Substitutions in a nanobody against a Novosphingobium response regulatory domain-containing protein

Target sequence: MGQSCCPNDGCRVLVLDDEPLILLDLEFAVEDAGCVPLTALELAEALAIAESEHIVAAILDVSLAHGQTCAPVAKALAERGVPYVLHTGDLDRMDEAVRKLGGVLVPKPTPAAVVVSRALEGVTLRQGA

Starting nanobody sequence: QVQLVESGGGLVQAGGSLRLSCAASGFTISRAAAGWYRQAPGKEREFVAAINSDGSRTYYADSVKGRFTISRDNAKNTVYLQMNSLKPEDTAVYYCAVYFSRYYDDEDAGNYWGQGTQVTVSS

The predicted pose of the binder on its target:
Amino acid sequence: MGQSCCPNDGCRVLVLDDEPLILLDLEFAVEDAGCVPLTALELAEALAIAESEHIVAAILDVSLAHGQTCAPVAKALAERGVPYVLHTGDLDRMDEAVRKLGGVLVPKPTPAAVVVSRALEGVTLRQGA
Amino acid sequence: QVQLVESGGGLVQAGGSLRLSCAASGFTISRAAAGWYRQAPGKEREFVAAINSDGSRTYYADSVKGRFTISRDNAKNTVYLQMNSLKPEDTAVYYCAVYFSRYYDDEDAGNYWGQGTQVTVSS
């Protein structure tokens, strides 16, 4: 299912994961889906992208280095109406604050193509509304 | 069956250079992210460098930025690590890894590791 992404360009998809090989695997899957990945290894970088770039979807690792979570990025995206996936290895321990952010929960490991597909479903739903 | 074989390790004096190679078989590396990790005696394995499938994106640990360069030659199914300005603290067994999760039919989705190659940097 090919939905039109951004006006004039391909769809930009933010990908945040502090594990470099996972980040690069997801980057490939975003490109394979015909989208443009904007990748970040750490919270500050992802937040800057979420606040300054036009993105249509995001894939957010929940637990990051130094005890941080993706919550600030998810909040920024929600304020802009951007759908996102929460890509997590710890569904049982997920903080109530993170659960309240919304977004689609996708456990680790899930094949990268499936993770990307789940993120892009949010774009389709917004367009079809 | 996926196999990763590292080579190019050895003994080198501080300030010297080595180039590590990682040859993959049983798997077409051009569809996978690849990287290098290292483990010094008595320490945890640590990340060194990573490269995406077409080589357009790289990441490095802070301790090796500016000194090490990861690259890949997909036609040869091989990943490289050029190590310059080597320091004694770079002494470790270096492991090649690929992350394989593209197809669900592999029970061991995740990192696949080589056997490692020893790098020893003398002062």
């Amino acid at each position: 299912m090919g939905q039109s992404c951004c006006p004039n360009d391909g769809c930009r998809v933010l990908v945040l994961d502090d594990e470099p090989l996972i980040l690069l695997d997801l980057e490939f899957a975003v490109e394979d889906a015909g989208c443009v990945p904007l990748t970040a290894l750490e919270l500050a970088e992802a937040l800057a992208i979420a606040e300054s770039e036009h993105i249509v979807a995001a894939i957010l690792d929940v637990s990051l280095a130094h005890g941080q979570t993706c919550a600030p990025v998810a909040k920024a995206l929600a304020e802009r109406g951007v759908p996102y996936v929460l890509h997590t290895g710890d569904l049982d321990r997920m903080d109530e604050a993170v659960r309240k952010l919304g977004g689609v929960l996708v456990p680790k490991p899930t094949p990268a193509a499936v993770v990307v597909s789940r993120a892009l479903e949010g774009v389709t739903l917004r367009q079809g509304a | 069956q996926v196999q990763l074989v590292e080579s190019g390790g050895g003994l080198v004096q501080a300030g010297g250079s080595l180039r590590l190679s990682c040859a993959a078989s049983g798997f077409t590396i051009s569809r996978a992210a690849a990287g290098w990790y290292r483990q010094a005696p008595g320490k945890e394995r640590e990340f060194v460098a990573a490269i995406n499938s077409d080589g357009s994106r790289t990441y490095y640990a802070d301790s090796v930025k500016g000194r090490f360069t990861i690259s890949r030659d997909n036609a040869k199914n091989t990943v490289y690590l050029q190590m310059n300005s080597l320091k004694p603290e770079d002494t470790a067994v270096y492991y090649c890894a690929v992350y394989f999760s593209r197809y669900y039919d592999d029970e061991d989705a995740g990192n696949y590791w080589g056997q490692g190659t020893q790098v020893t940097v003398s002062s």

The site on the target combines helical residues (P20 to D25, E27, F28, E31 and A112) with loop residues (L41 and P109 to P111), placing hydrophobic side chains beside acidic ones. All structures and binding effects here are inferred by computation, not observed. Numbering runs sequentially along each chain, without an antibody scheme. Substitutions are always in the binder, and each variant is made from and compared with the incumbent, the best design so far.

Problem: Binder S53, in CDR2, only grazes target F28. What verdict would you give S53R?

Solution: Favourable; predicted binding goes up, and S53R is carried forward. R53 lies against F28, probably covering more of the aromatic ring than a short serine can.

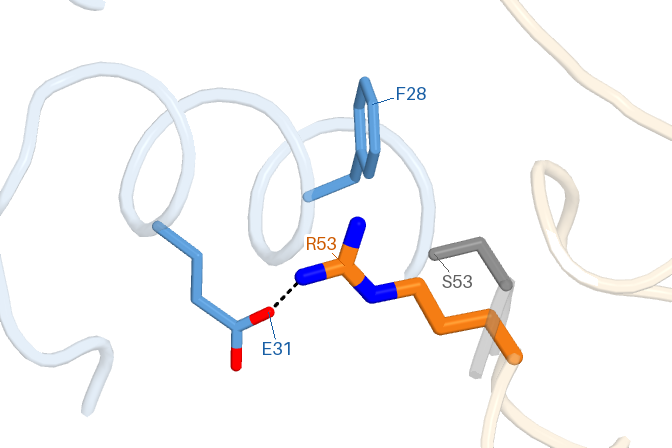
S53R with target F28 and E31, showing the old side chain in gray, the new in orange and target residues in blue. Here and below, any dashes link polar atoms that lie close in one sampled model; only those that persist from model to model count as bonds in the text.

Problem: Binder A33, in CDR1, rests on target L24. Might the A33V variant bind more poorly?

Solution: No; predicted binding is similar, so the incumbent stays. Valine also reaches target L21 and D25, but the wider contact brings no evident benefit.

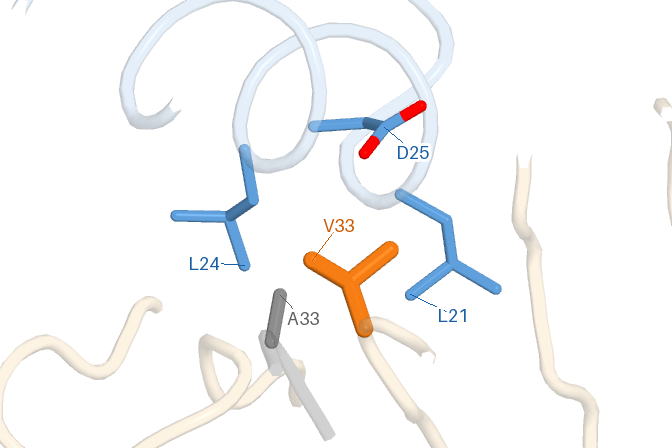
A33V with target L21, L24 and D25.

Problem: Binder A33 meets target L24, while F100 in CDR3 has no steady partner. Is A33R+F100M a stronger binder, a weaker one, or unchanged?

Solution: Much weaker, by prediction, and the variant cannot be placed reliably on the target. Arginine may be too large and polar for a spot beside leucine, though either substitution could be responsible.

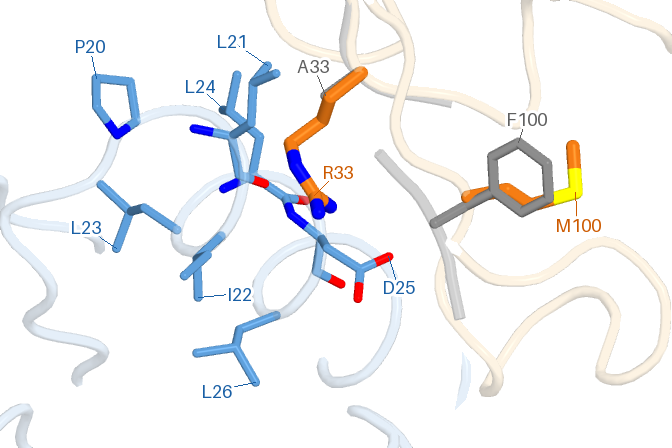
A33R+F100M laid onto the earlier pose, with target P20 to L26.

Problem: Binder R53 lies against target F28. Where does R53P stand relative to the incumbent?

Solution: Level in predicted binding, so R53 stays. Proline also sits on F28, and binder A33 gains contact with target L21 and D25. This suggests that covering the ring matters more than carrying a positive charge.

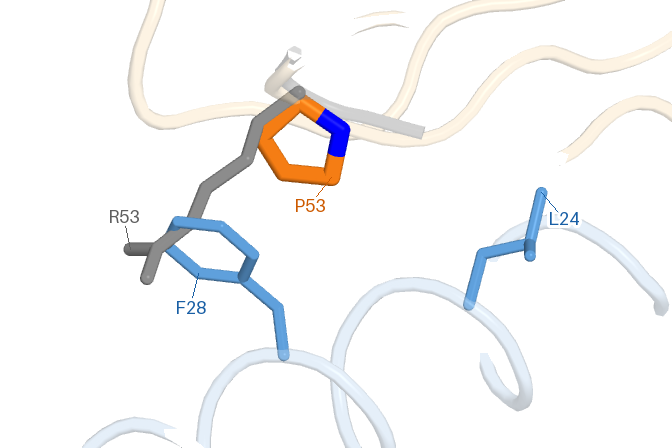
R53P with target L24 and F28, the old binder laid onto the new pose.

Problem: Binder I51, in CDR2, brushes target L24. Would I51F lose grip?

Solution: Yes, its grip is expected to loosen. Phenylalanine still only brushes L24, so the contacts do not explain the loss. The bulkier ring may disturb the nanobody's own packing.

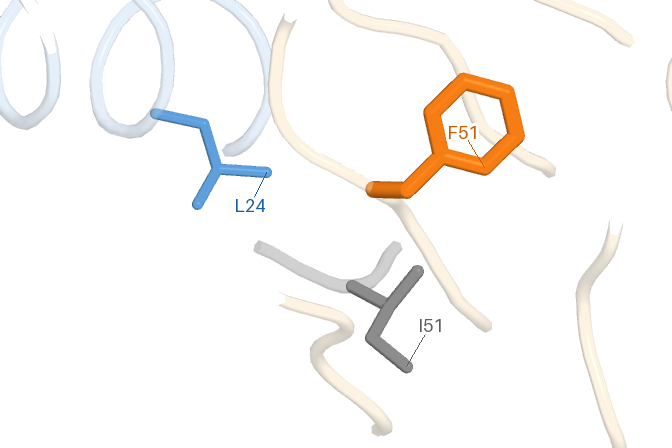
I51F with target L24.

Problem: Binder Y99, in CDR3, lies across target L21, I22 and D25. Can Y99N be regarded as beneficial?

Solution: No, it is predicted to be inconsequential, and Y99 stays. Asparagine keeps only L21, and binder framework residue Y37 loses its L21 contact. Why these losses cost so little is unclear.

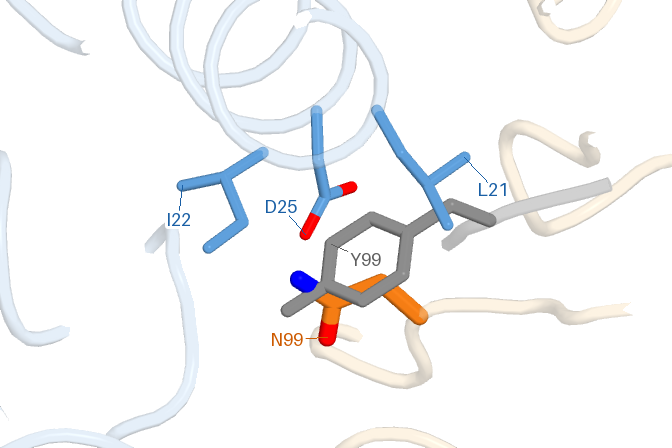
Y99N with target L21, I22 and D25.

Problem: Binder Y59, in CDR2, contacts target P20, L24 and L41. What is your verdict on Y59I?

Solution: Highly favourable; predicted binding rises greatly, and Y59I joins S53R in the incumbent. Isoleucine keeps P20 and L24 but gives up L41. Binder A33, D54 and R57 gain contact with target L21, F28 and E27 respectively, while binder Y37 leaves L21. A compact hydrophobic side chain plausibly lets the neighbouring loops settle closer.

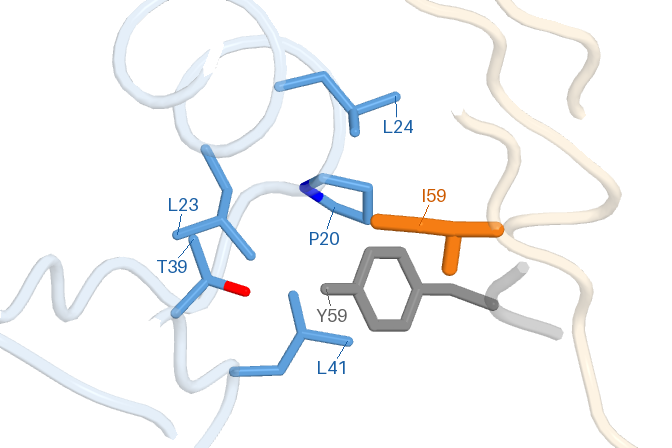
Y59I with target P20, L23, L24, T39 and L41.

Problem: Binder Y103, in CDR3, rests on target P111. Might Y103H be expected to bind more poorly?

Solution: No; binding should be similar, and the incumbent stands. Histidine only skims P111, while binder S101 gains a hydrogen bond to target D25, which may compensate.

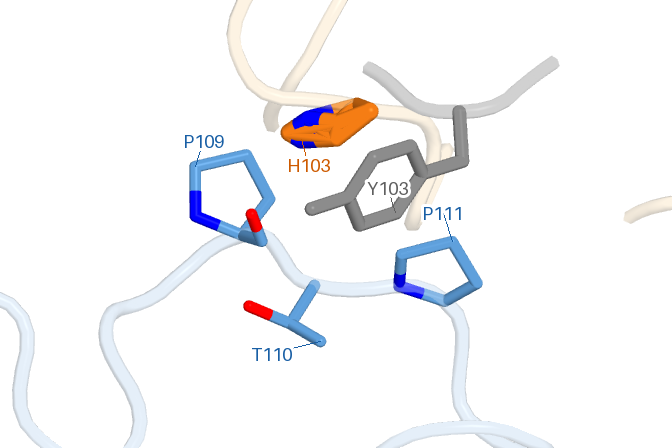
Y103H with target P109, T110 and P111.

Problem: Binder N52, in CDR2, sits against target L24, and A97, in CDR3, grazes target L21. How would you sort N52V+A97Y: stronger, weaker or unchanged?

Solution: Far weaker in the prediction, with no dependable bound arrangement. Tyrosine may crowd a space sized for alanine, or valine may upset CDR2; the pair cannot distinguish these possibilities.

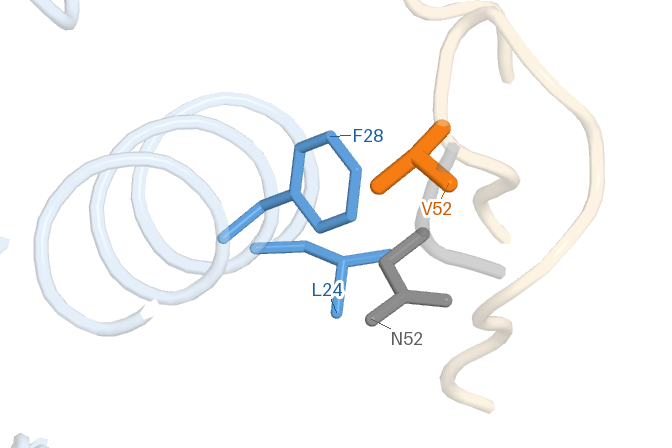
N52V with target L24 and F28.

Problem: Binder Y99 now contacts target L21, I22 and P109, while G110, also in CDR3, has no lasting partner. Where does Y99G+G110R stand?

Solution: Behind the incumbent in predicted binding. G99 makes only glancing contact with target L21 and D25, R110 finds no steady partner, and binder S101 leaves target P111. Lost packing or an altered loop shape could be the cause, but neither substitution is isolated.

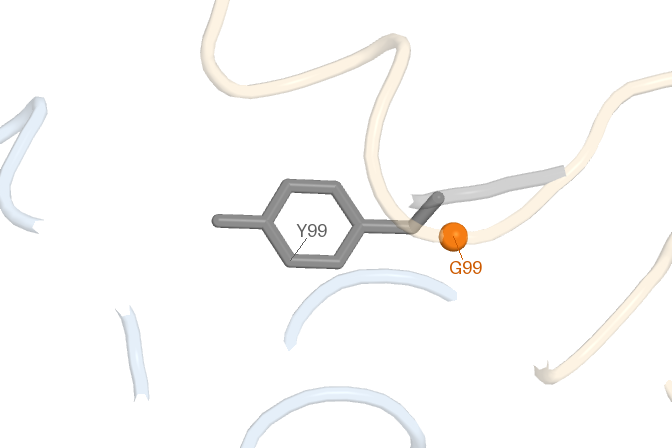
Y99G, with the old binder laid onto the new pose and no target residue close enough to draw.

Problem: Binder D108, in CDR3, makes no steady target contact. Would D108P loosen the grip?

Solution: No, the modelled grip stays about the same, and D108 is kept. Proline also stays clear of the target. Binder R57 gains a salt bridge to target E31, and binder S101 a hydrogen bond to target D25, without evident benefit.

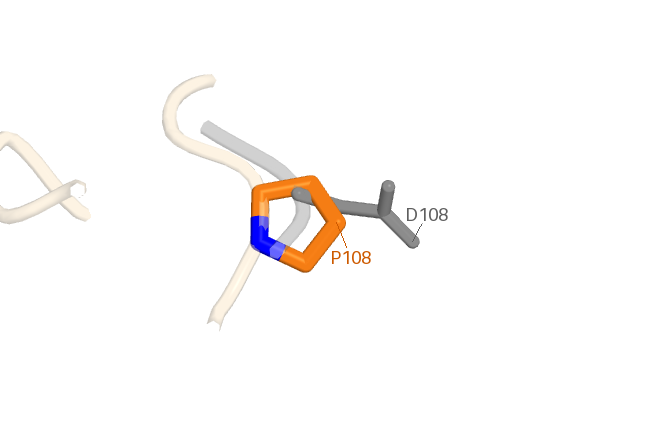
D108P, with no target residue close enough to draw.

Problem: Binder N111, in CDR3, lightly touches target L21. Is N111T beneficial?

Solution: No, the prediction is essentially unchanged, and N111 stays. Threonine loses that touch, which apparently contributes little. The salt bridge from binder R57 to target E31 appears again with no net gain.

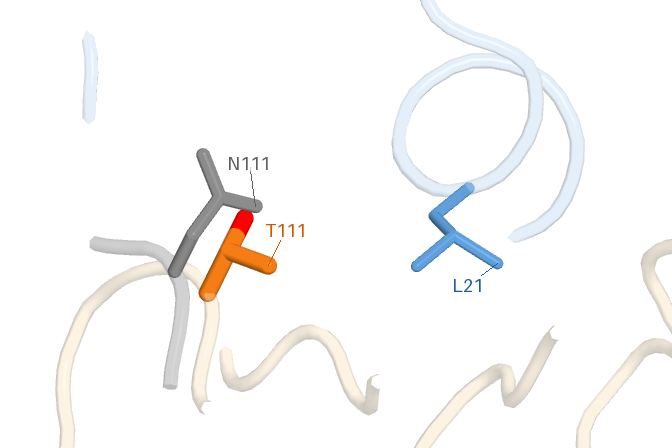
N111T with target L21.

Problem: Binder D54, in CDR2, leans on target F28, and R102, in CDR3, brushes target P109. What verdict fits D54S+R102S?

Solution: Neutral; predicted binding is flat, and neither is kept. S54 lets go of F28, and S102 skims target P111. Both original contacts seem dispensable, unless opposing effects cancel.

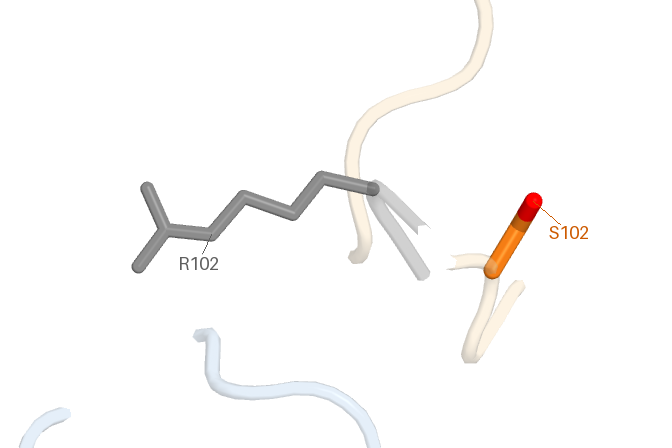
R102S, with the old binder laid onto the new pose and no target residue close enough to draw.

Problem: Binder R57, in CDR2, lies against target E27 and forms a salt bridge with it, while R102 brushes target P109. Might R57S+R102Q bind more poorly?

Solution: No; it is predicted to bind better, and both substitutions enter the incumbent. S57 hydrogen-bonds to E27, and Q102 has no steady partner. A short hydroxyl side chain may meet the acid without the cost of immobilising a flexible arginine, though the credit belongs to the pair.

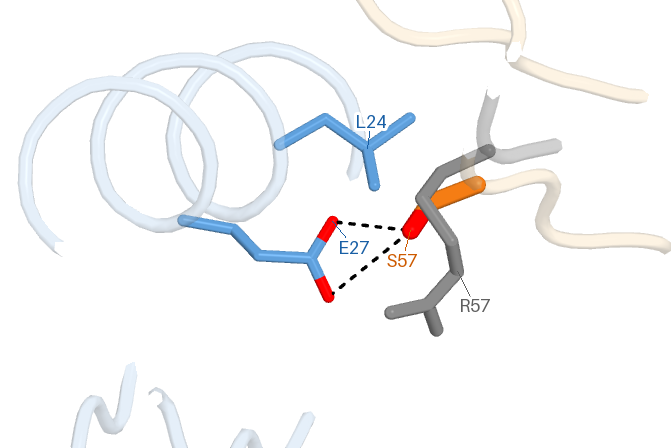
R57S with target L24 and E27.

Problem: In this incumbent, binder Y99 spans target L21, I22 and D25. Is Y99M stronger, weaker or unchanged?

Solution: A weaker binder, by prediction. Methionine keeps L21 and I22 but misses D25, and binder S101 loses target P111. Asparagine shed more of this position's contacts without penalty in an earlier design, so the cost may depend on the surrounding residues or on loop positioning.

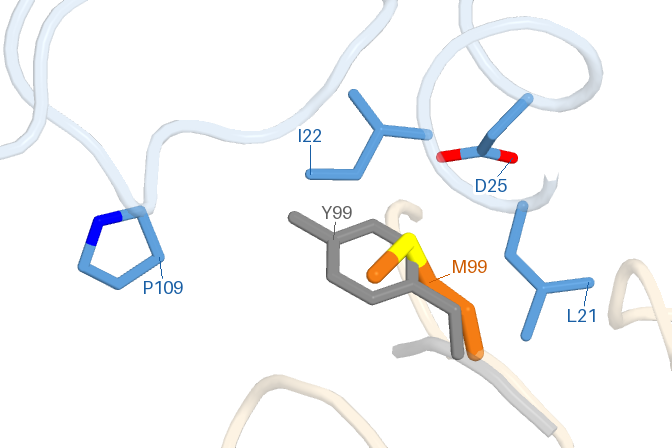
Y99M with target L21, I22, D25 and P109.

Problem: Binder D105, in CDR3, has no regular target partner. Where does D105E stand against the incumbent?

Solution: Level in computed binding, so D105 remains. The longer acid keeps the same charge and still makes no steady contact, presumably leaving the interface undisturbed.

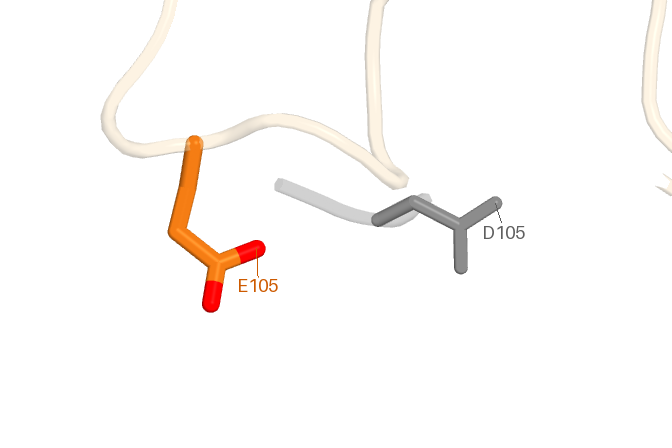
D105E, with the old binder laid onto the new pose and no target residue close enough to draw.

Problem: Binder Q102 has no steady hold on the target. If Q102S were made, would the design lose grip?

Solution: No, the predicted grip is about the same, and Q102 stays. Serine merely grazes target P111, consistent with a tolerant position at the edge of the interface.

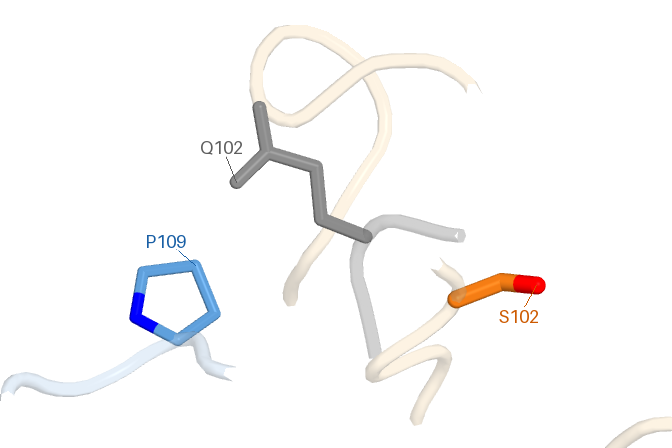
Q102S with target P109.

Problem: Binder G35, in CDR1, and N111 each touch target L21 lightly. Can G35T+N111Y be regarded as beneficial?

Solution: No, it is predicted to be severely detrimental. Both new residues press on L21, and Y111 also contacts and hydrogen-bonds to target E19, but binder Y99 loses target D25. Added bulk around L21 may shift the fit, although the blame cannot be divided.

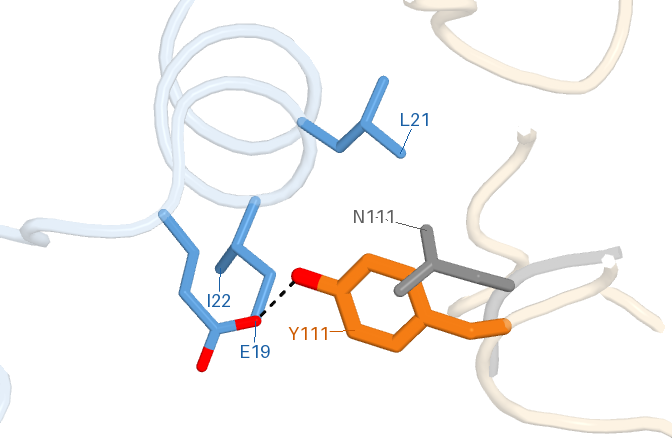
N111Y with target E19, L21 and I22.

The best design overall carries S53R+R57S+Y59I+R102Q. It has a confidently modelled interface and is predicted to bind far better than the start.

Final nanobody sequence: QVQLVESGGGLVQAGGSLRLSCAASGFTISRAAAGWYRQAPGKEREFVAAINRDGSSTIYADSVKGRFTISRDNAKNTVYLQMNSLKPEDTAVYYCAVYFSQYYDDEDAGNYWGQGTQVTVSS

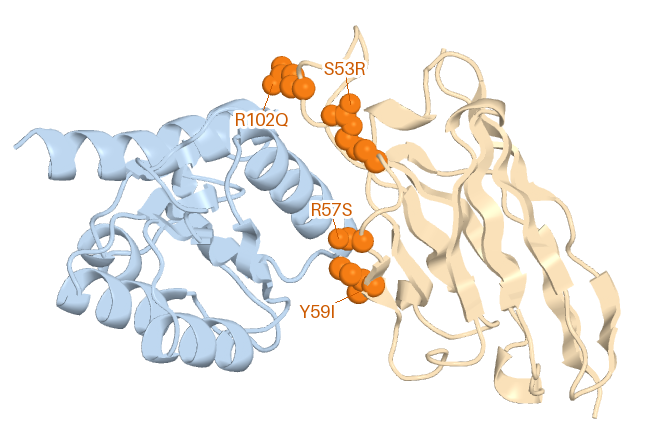
The final complex, with the target in pale blue, the binder in pale orange and side chains that differ from the start as orange spheres.

The predictions favour a binder that fits closely over the target's hydrophobic helical patch. Binder position 59 does best with compact, hydrophobic isoleucine on target P20 and L24, supported by binder F47 on P20, N52 on L24 and A33 on L21. Position 53 needs a side chain that covers target F28, and arginine or proline serves. Serine at 57, introduced alongside Q102, meets target E27 without a salt bridge. In CDR3, tyrosine at 99 is the safest choice across target L21, I22 and D25, while binder S101 and A109 rest on target P111 and P109 respectively.

Binder positions 102, 103, 105 and 108 tolerate the substitutions tried. The predictions discourage phenylalanine at 51, methionine at 99, the Y99G+G110R pair, and especially the pairs that add bulk near target L21 and L24: A33R+F100M, N52V+A97Y and G35T+N111Y. Extra contacts alone do not ensure better predicted binding.